The target was a rubrerythrin subfamily protein from Gammaproteobacteria, or possibly one domain of it. The site was a largely helical surface with adjoining loops, where acidic side chains lay among hydrophobic ones.

Target sequence: MSNQQLGDFLAHSVELESEARERYLELAQAMIAHHNTDVAGFFNRMAEESRLHLEEVAEIAQDIELPGLKAWEFGWPEEESPEAVSYEAVHYRMSLRQAMLLALENERAAEKFYRSFADASSDGETRHLAAQFSAEEASHAAQLEKMLGKLPPDREHHLEEDDQPHMPE

Starting nanobody (VHH) sequence: QVQLQESGGGLVQAGGSLRLSCAASGTKRVIRLMGWYRQAPGKQREWVAGISRDGVAVYADFVKGRFTISRDNAKNTVFLQMNSLKPEDTAVYYCNRPFSRLRSGGAPWGKGTQVTVSS

Modelled complex:
Amino acid sequence: MSNQQLGDFLAHSVELESEARERYLELAQAMIAHHNTDVAGFFNRMAEESRLHLEEVAEIAQDIELPGLKAWEFGWPEEESPEAVSYEAVHYRMSLRQAMLLALENERAAEKFYRSFADASSDGETRHLAAQFSAEEASHAAQLEKMLGKLPPDREHHLEEDDQPHMPE
Amino acid sequence: QVQLQESGGGLVQAGGSLRLSCAASGTKRVIRLMGWYRQAPGKQREWVAGISRDGVAVYADFVKGRFTISRDNAKNTVFLQMNSLKPEDTAVYYCNRPFSRLRSGGAPWGKGTQVTVSS
């Protein structure tokens, strides 16, 4: 019987989480190089979450041949993968708040992708798995929103334009 | 090997409640995704609810807020609180990981626990 929808879903999941992990690791390294250690730590934690998700996908896909989808065969809700984040939002002095907002945008994009896949799936088992992944991303987004609400505000003023944005606790 | 044991079923009248338990043994690791399934006589097994390692729950549409899945990772146990039970909920209830038939070394299905809801 056809596992085609499950295989397609898993291939998208691998690509989404792989790109997220690679992106977060690159951001962490850039922040370390500029001594932004709190933000580097945050990005490393986000990369670890993506790695754990990849591990779960691999367990499910263990006996399934995943399609070798080309970049144009992916059905992303936008023109690119949800995890394709522009470098324009990244700067060496970014605050923890700015880093969490970037991650929140990615989590919401992933949630929307998984929800769309679940809604479009005719295979019940694939629909349930996609809905589970969507709910997980929604929970991660909610956790980030809670953390953002506890952070002190960034210094949003022009008096110290060259100051590194940081959040003393 | 991982073994799953369901318990908590029984006979209740419509509108009643039951709490099912699923204990996993044969592993010290926290099982990541867990699900509850049910099978009524003459029907195929169907998914009821799922829960992630972090406690994120998803439910089948027919649950409509009547059931709550939860877990205790220290005891490697998953629960299903079933409220406002209807005769249509009568089935043998099972827990397992998603797509267990596809996994090498996956946990076998347990014996399940019978839930019978009388009108």

None of these binders was made or assayed, and all structures and binding effects were computed. Residues were numbered sequentially along each chain, not by an antibody scheme. In the starting model, the binder's CDR1 loop lay against target Glu55, Glu56 and Glu59, CDR2 followed the helix bearing Gln132 and Glu136, and CDR3 reached Leu6, Ile64 and Glu125. Each trial was made from, and compared with, the current lead, initially this design.

The first trial combined Ser52Glu in CDR2 with Phe99Trp in CDR3, and predicted binding was greatly reduced. Binder Ser52 had rested against target Glu136, and Phe99 against target Leu6, Glu125 and Leu129. The variant could not be placed reliably on the target. Repulsion between glutamates and crowding by the larger indole were both plausible, but the swaps were not separated.

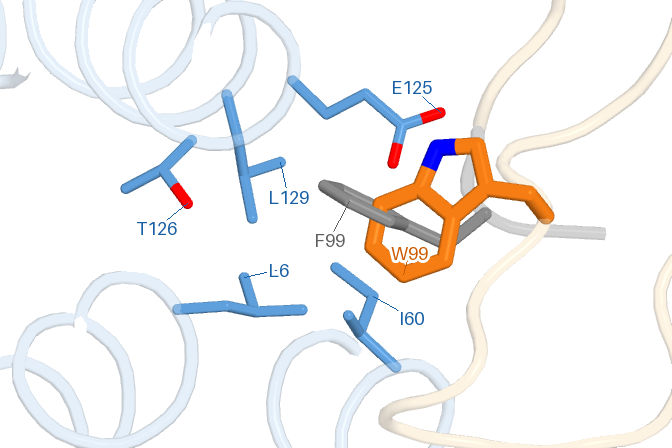
Phe99Trp overlaid on the earlier pose, with the old side chain gray, the new one orange, and target Leu6, Glu125 and Leu129 among the residues in blue. Dashes in these pictures mark polar contacts in a single prediction; the text counts only contacts that most of the models share.

Arg32Tyr in CDR1 with Phe99Val improved predicted binding, and both swaps entered the current lead. Binder Arg32 had formed salt bridges with target Glu55 and Glu59, whereas Tyr32 lay against Glu56, Ile60, Phe133 and Glu136 and hydrogen-bonded to the last. A ring tipped with a hydroxyl seemed suited to this partly nonpolar, partly acidic patch. The smaller Val99 only grazed target Leu6 and Glu125. Elsewhere, binder Arg53 and Arg101 gained salt bridges to target Glu56 and Asp123, respectively, and binder Leu102 met target Asn3.

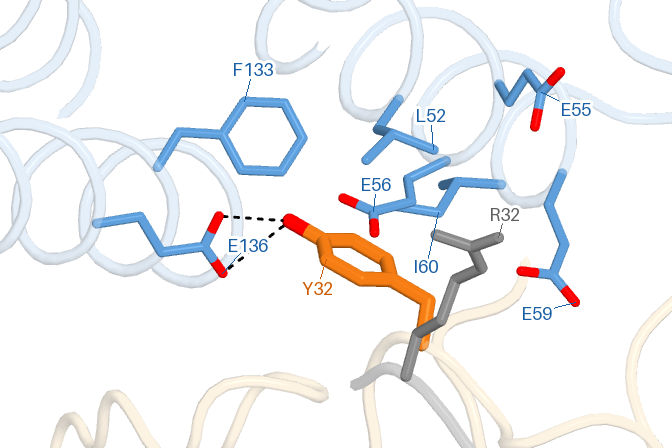
Arg32Tyr among target Glu55, Glu56, Glu59, Ile60, Phe133 and Glu136.

Ile51Leu in CDR2 gave a much poorer predicted binder. Binder Ile51 had made only glancing contact with target Gln132, yet the leucine variant had no dependable binding pose. The contacts did not explain so large an effect from moving a side-chain branch.

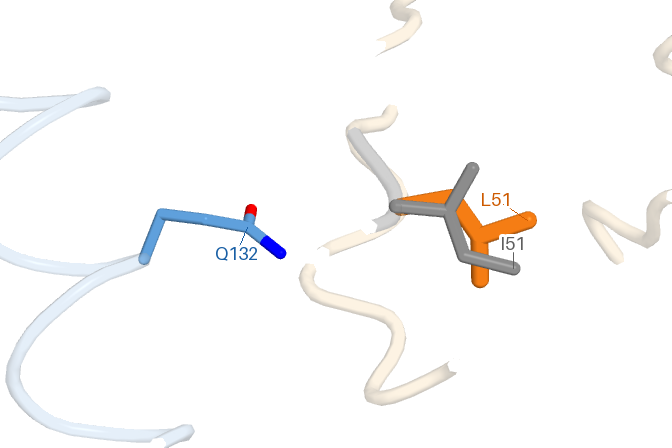
Ile51Leu beside target Gln132.

Tyr32His was predicted to diminish binding sharply. Histidine touched target Glu55 and Glu56 and made a backbone hydrogen bond to Glu59, but lacked the tyrosine's contacts with Ile60, Phe133 and Glu136. Binder Ser52 also lost its hydrogen bond to target Glu136, and binder Arg53 traded its Glu56 salt bridge for contact with target Leu52. The shorter, more polar ring apparently could not span the two helices.

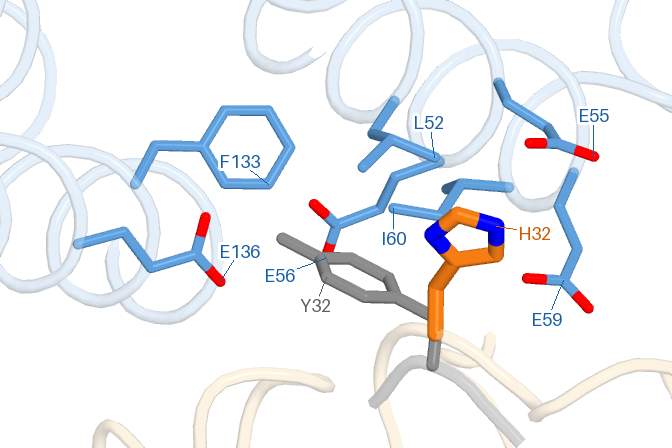
Tyr32His with target Glu55, Glu56, Glu59, Ile60, Phe133 and Glu136.

The CDR3 swaps Val99Arg and Ser100Ile together reduced predicted binding. Arg99 hydrogen-bonded to target Gln62 in place of the valine's marginal contacts. Ile100 kept the serine's contact with target Ile64 and added Leu6, Leu10 and a main-chain hydrogen bond with Ile60. However, binder Arg101 lost its salt bridge to target Asp123, and binder Leu102 left target Asn3. These losses, or the cost of a charge near nonpolar residues, may have outweighed the added packing.

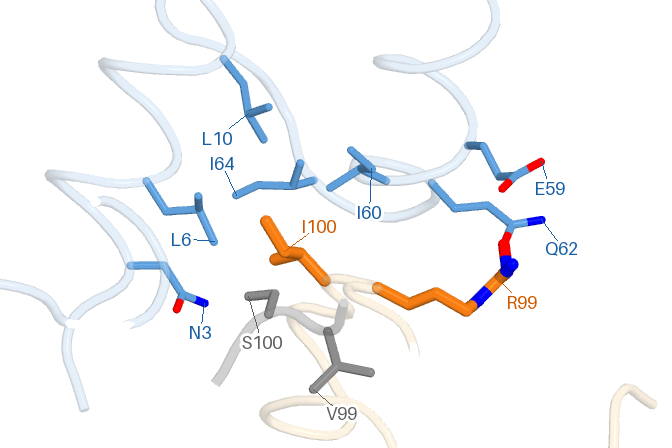
Val99Arg and Ser100Ile near target Leu6, Leu10, Ile60, Gln62 and Ile64.

Pairing Tyr32Lys with Leu102Gln was expected to hurt binding severely. No trustworthy complex emerged to show what replaced the tyrosine's packing and hydrogen bond, or the contact of CDR3 Leu102 with target Asn3. Lysine complemented the nearby glutamates in charge but offered no flat ring, a possible cause that could not be disentangled from the second swap.

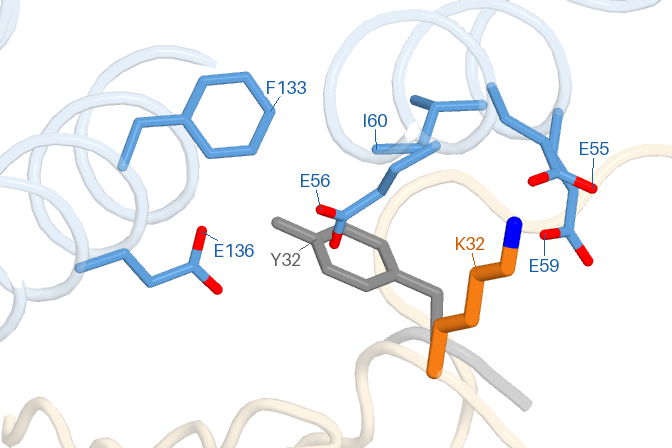
Tyr32Lys alongside target Glu56, Ile60, Phe133 and Glu136.

A trial across all three loops, Arg29Tyr, Arg53Asn and Gly105Lys, yielded a far poorer predicted binder. Binder Arg29 had brushed target Glu59, Arg53 had paired with target Glu56, and Gly105 had no persistent partner. The variant's placement was uncertain. Removing two arginines from an acidic neighbourhood may have mattered, although no single swap could be blamed.

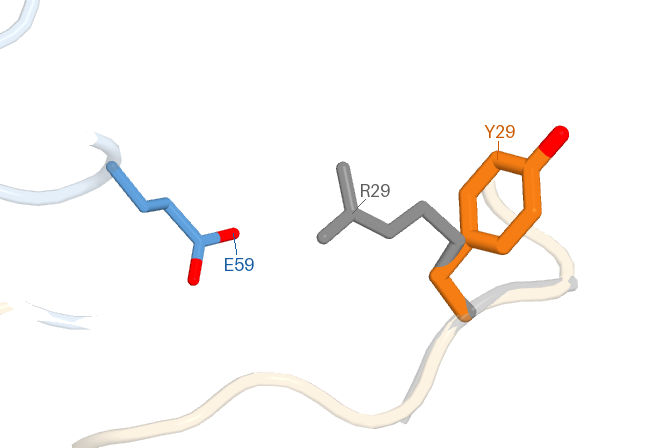
Arg29Tyr superimposed on the earlier pose, next to target Glu59.

With Arg53Ile alone, predicted binding was greatly reduced. The CDR2 arginine had both leaned on target Glu56 and formed a salt bridge with it, and the variant found no well-defined pose. A short, branched hydrocarbon could not pair with a carboxylate, which suggested that this position needed charge and reach, both also absent from the earlier asparagine.

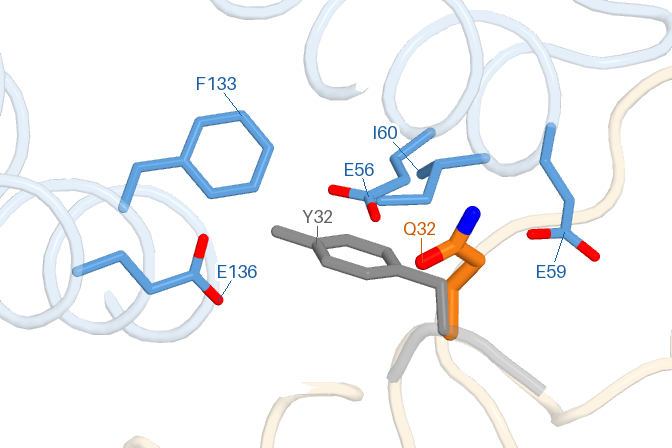
Arg53Ile laid onto the earlier pose, beside target Glu56.

Val99Phe, a return to the starting residue, was predicted to boost binding strongly and was carried forward. Where valine had scarcely reached the target, the ring nestled among Leu6, Ile60, Glu125, Thr126 and Leu129, and its backbone hydrogen-bonded to Glu125. It probably filled a largely hydrophobic recess too big for valine. Binder Arg103 gained hydrogen bonds to the main chain of target Ile60 and Gln62, plus contact with Ile64, although binder Arg101 lost its bridge to target Asp123. The current lead now differed from the start only by Arg32Tyr, which tied the earlier gain to the tyrosine.

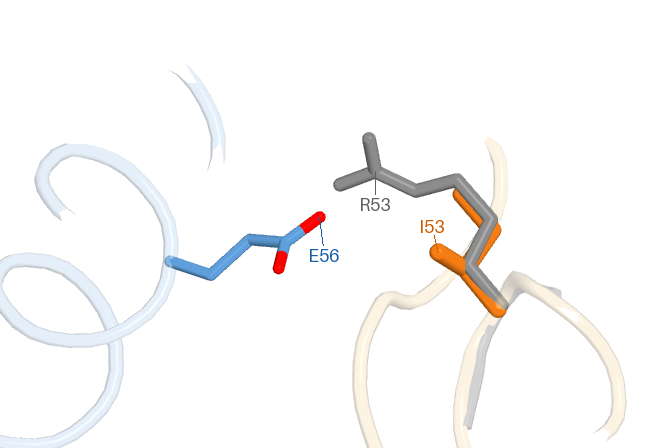

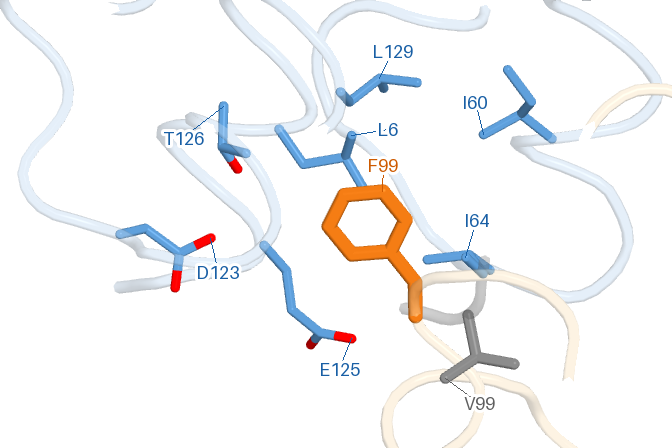

Val99Phe among target Leu6, Ile60, Glu125, Thr126 and Leu129.One further trial belonged just before Arg53Ile, when the current lead still carried Val99: Tyr32Gln with Val99Ile, which was expected to hurt binding greatly. The variant could not be positioned with confidence. Glutamine could hydrogen-bond but had no ring to set against target Ile60 and Phe133, a likely cost, while the effect of slightly enlarging the loosely contacting valine was not isolated.

After Val99Phe was adopted, Ser52Asn with Arg103Lys greatly reduced predicted binding. Binder Ser52 had hydrogen-bonded to target Glu136, whereas Asn52 only skimmed Gln132 and Glu136. Lys103 lay against target Asp63 without the arginine's bonds to the target main chain. Binder Tyr32 gained a hydrogen bond to target Glu56, but Arg53 lost a salt bridge to target Glu59, and Phe99 lost its Glu125 hydrogen bond and Thr126 contact. Asparagine may have fitted poorly in the serine's place.

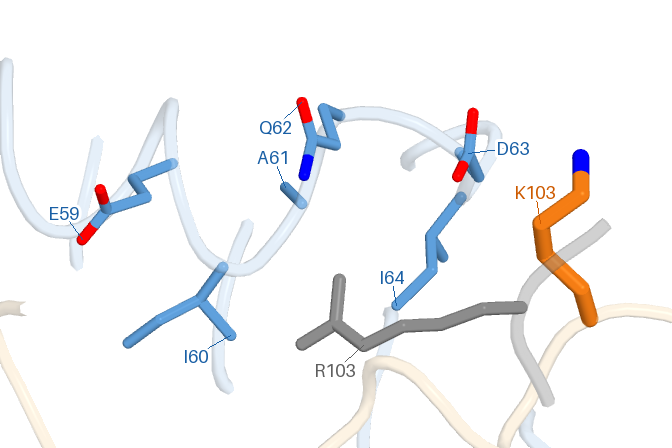
Arg103Lys beside target Ile60, Gln62, Asp63 and Ile64.

The CDR2 swaps Gly50Thr and Asp54Tyr made a much poorer predicted binder. Binder position 50 remained at the fringe of target Gln132, while Tyr54, replacing an aspartate with no steady partner, touched and hydrogen-bonded to target Glu56. Yet binder Ser52 lost its packing against Glu136, Arg53 its bridge to Glu59, and Phe99 its hydrogen bond to Glu125. The added bulk may have shifted the binder.

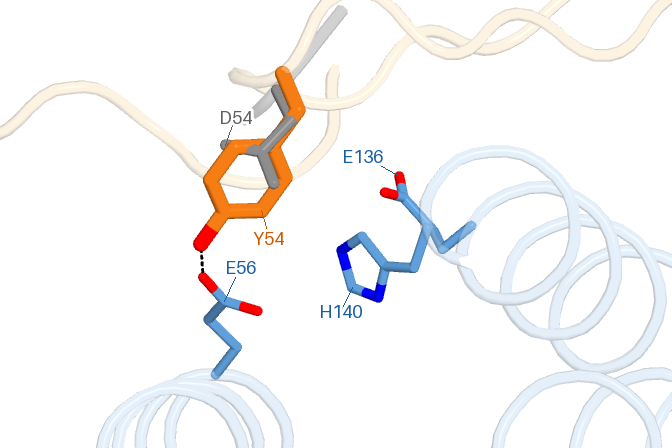
Asp54Tyr with target Glu56, Glu136 and His140.

Arg103Lys with Ser104Lys in CDR3 was predicted to diminish binding. Lys103 hydrogen-bonded to the main chain of target Glu59 and Ile60 rather than Ile60 and Gln62, and no longer met Ile64. Lys104 made a backbone hydrogen bond to target Asp63, which the serine had held through both backbone and side chain. Binder Arg53 and Phe99 again lost their bonds to target Glu59 and Glu125, suggesting a less favourable seating.

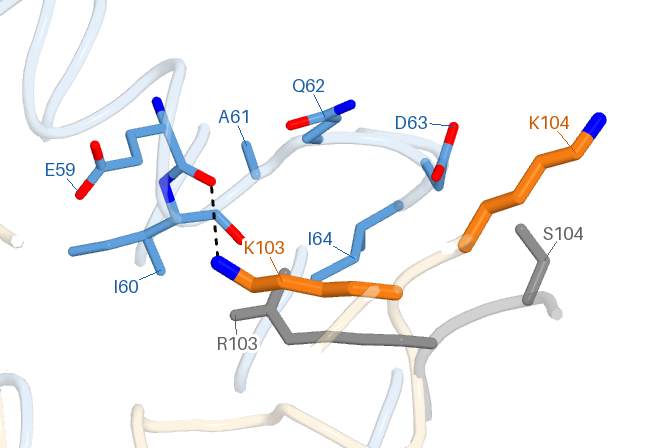
Arg103Lys and Ser104Lys along target residues Glu59 to Ile64.

Met34Leu in CDR1, combined with Arg103Lys and Ser104Lys, improved predicted binding, and all three swaps were kept. Lys103 now reproduced the arginine's contacts with target Ile60, Gln62 and Ile64, and Lys104 retained the main-chain pairing with Asp63. Binder Ser52 lost its packing against target Glu136, and binder Asp54 approached the like-charged target Glu56. Only Met34Leu distinguished this trial from the preceding one, yet neither residue at that position steadily touched the target. Its benefit was presumably indirect, perhaps through packing beneath the loops.

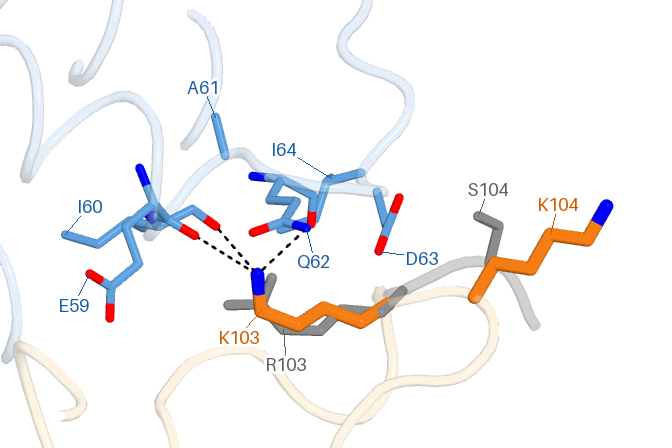
Arg103Lys and Ser104Lys with target Ile60, Gln62, Asp63 and Ile64.

Val58Tyr in CDR2 was expected to hurt binding severely. The valine had sat against target Gln132, and the variant gave no reliable pose. There may have been too little room for an aromatic ring against this helix.

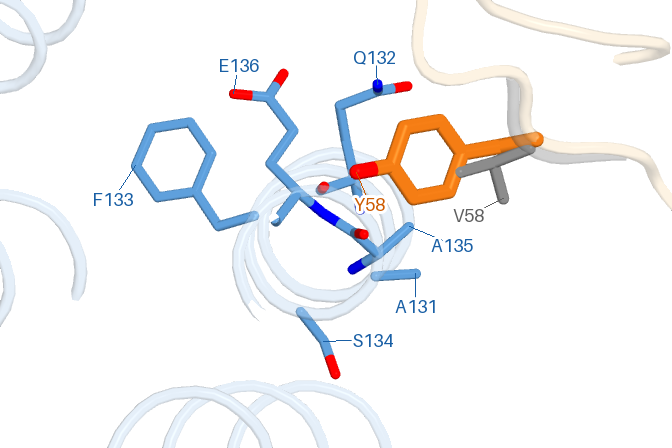
Val58Tyr overlaid on the earlier pose, near target Ala131, Gln132 and Ala135.

Leu33Gln, Ser52Asn and Lys103Thr together reduced predicted binding by a wide margin. They replaced the binder residues that had touched target Gln132, bonded to Glu136 and reached the main chain of Ile60 and Gln62, respectively, and the resulting complex was uncertain. Any of the three could have contributed.

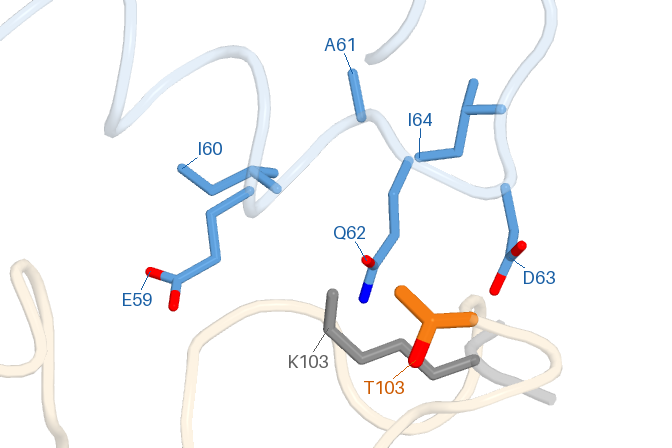
Lys103Thr beside target Ile60, Gln62, Asp63 and Ile64.

The best design overall carried Arg32Tyr, Met34Leu, Arg103Lys and Ser104Lys and was a far better predicted binder than the start.

Final sequence: QVQLQESGGGLVQAGGSLRLSCAASGTKRVIYLLGWYRQAPGKQREWVAGISRDGVAVYADFVKGRFTISRDNAKNTVFLQMNSLKPEDTAVYYCNRPFSRLKKGGAPWGKGTQVTVSS

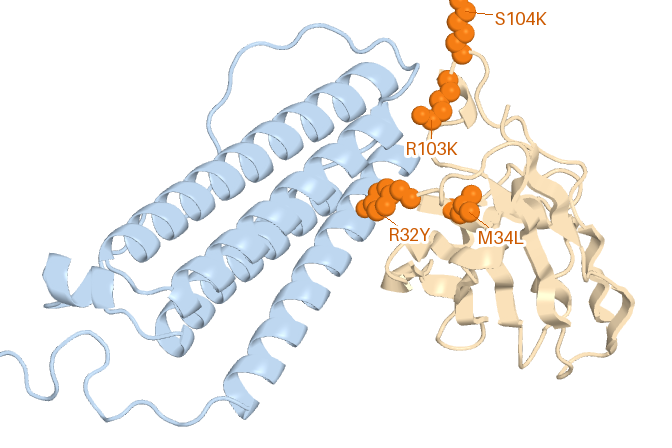
The whole final complex, with the target pale blue, the binder pale orange and the side chains that differ from the start as orange spheres.

The predictions favoured two aromatic anchors on the binder: Tyr32, lying across target Ile60 and Phe133 while bonding to Glu136, and Phe99, set among target Leu6, Ile60 and Leu129. Around them, they favoured a long, positive Arg53 facing target Glu56 and Glu59, a compact Val58, an unaltered Ile51 and, less certainly, a small hydroxyl at position 52. A long, basic side chain at binder position 103 reached the target main chain, with lysines at 103 and 104 favoured only alongside Leu34. The predictions disfavoured replacing either anchor, removing the charge at position 53 and adding bulk to CDR2, and new contacts did not compensate when they came with the loss of several established ones.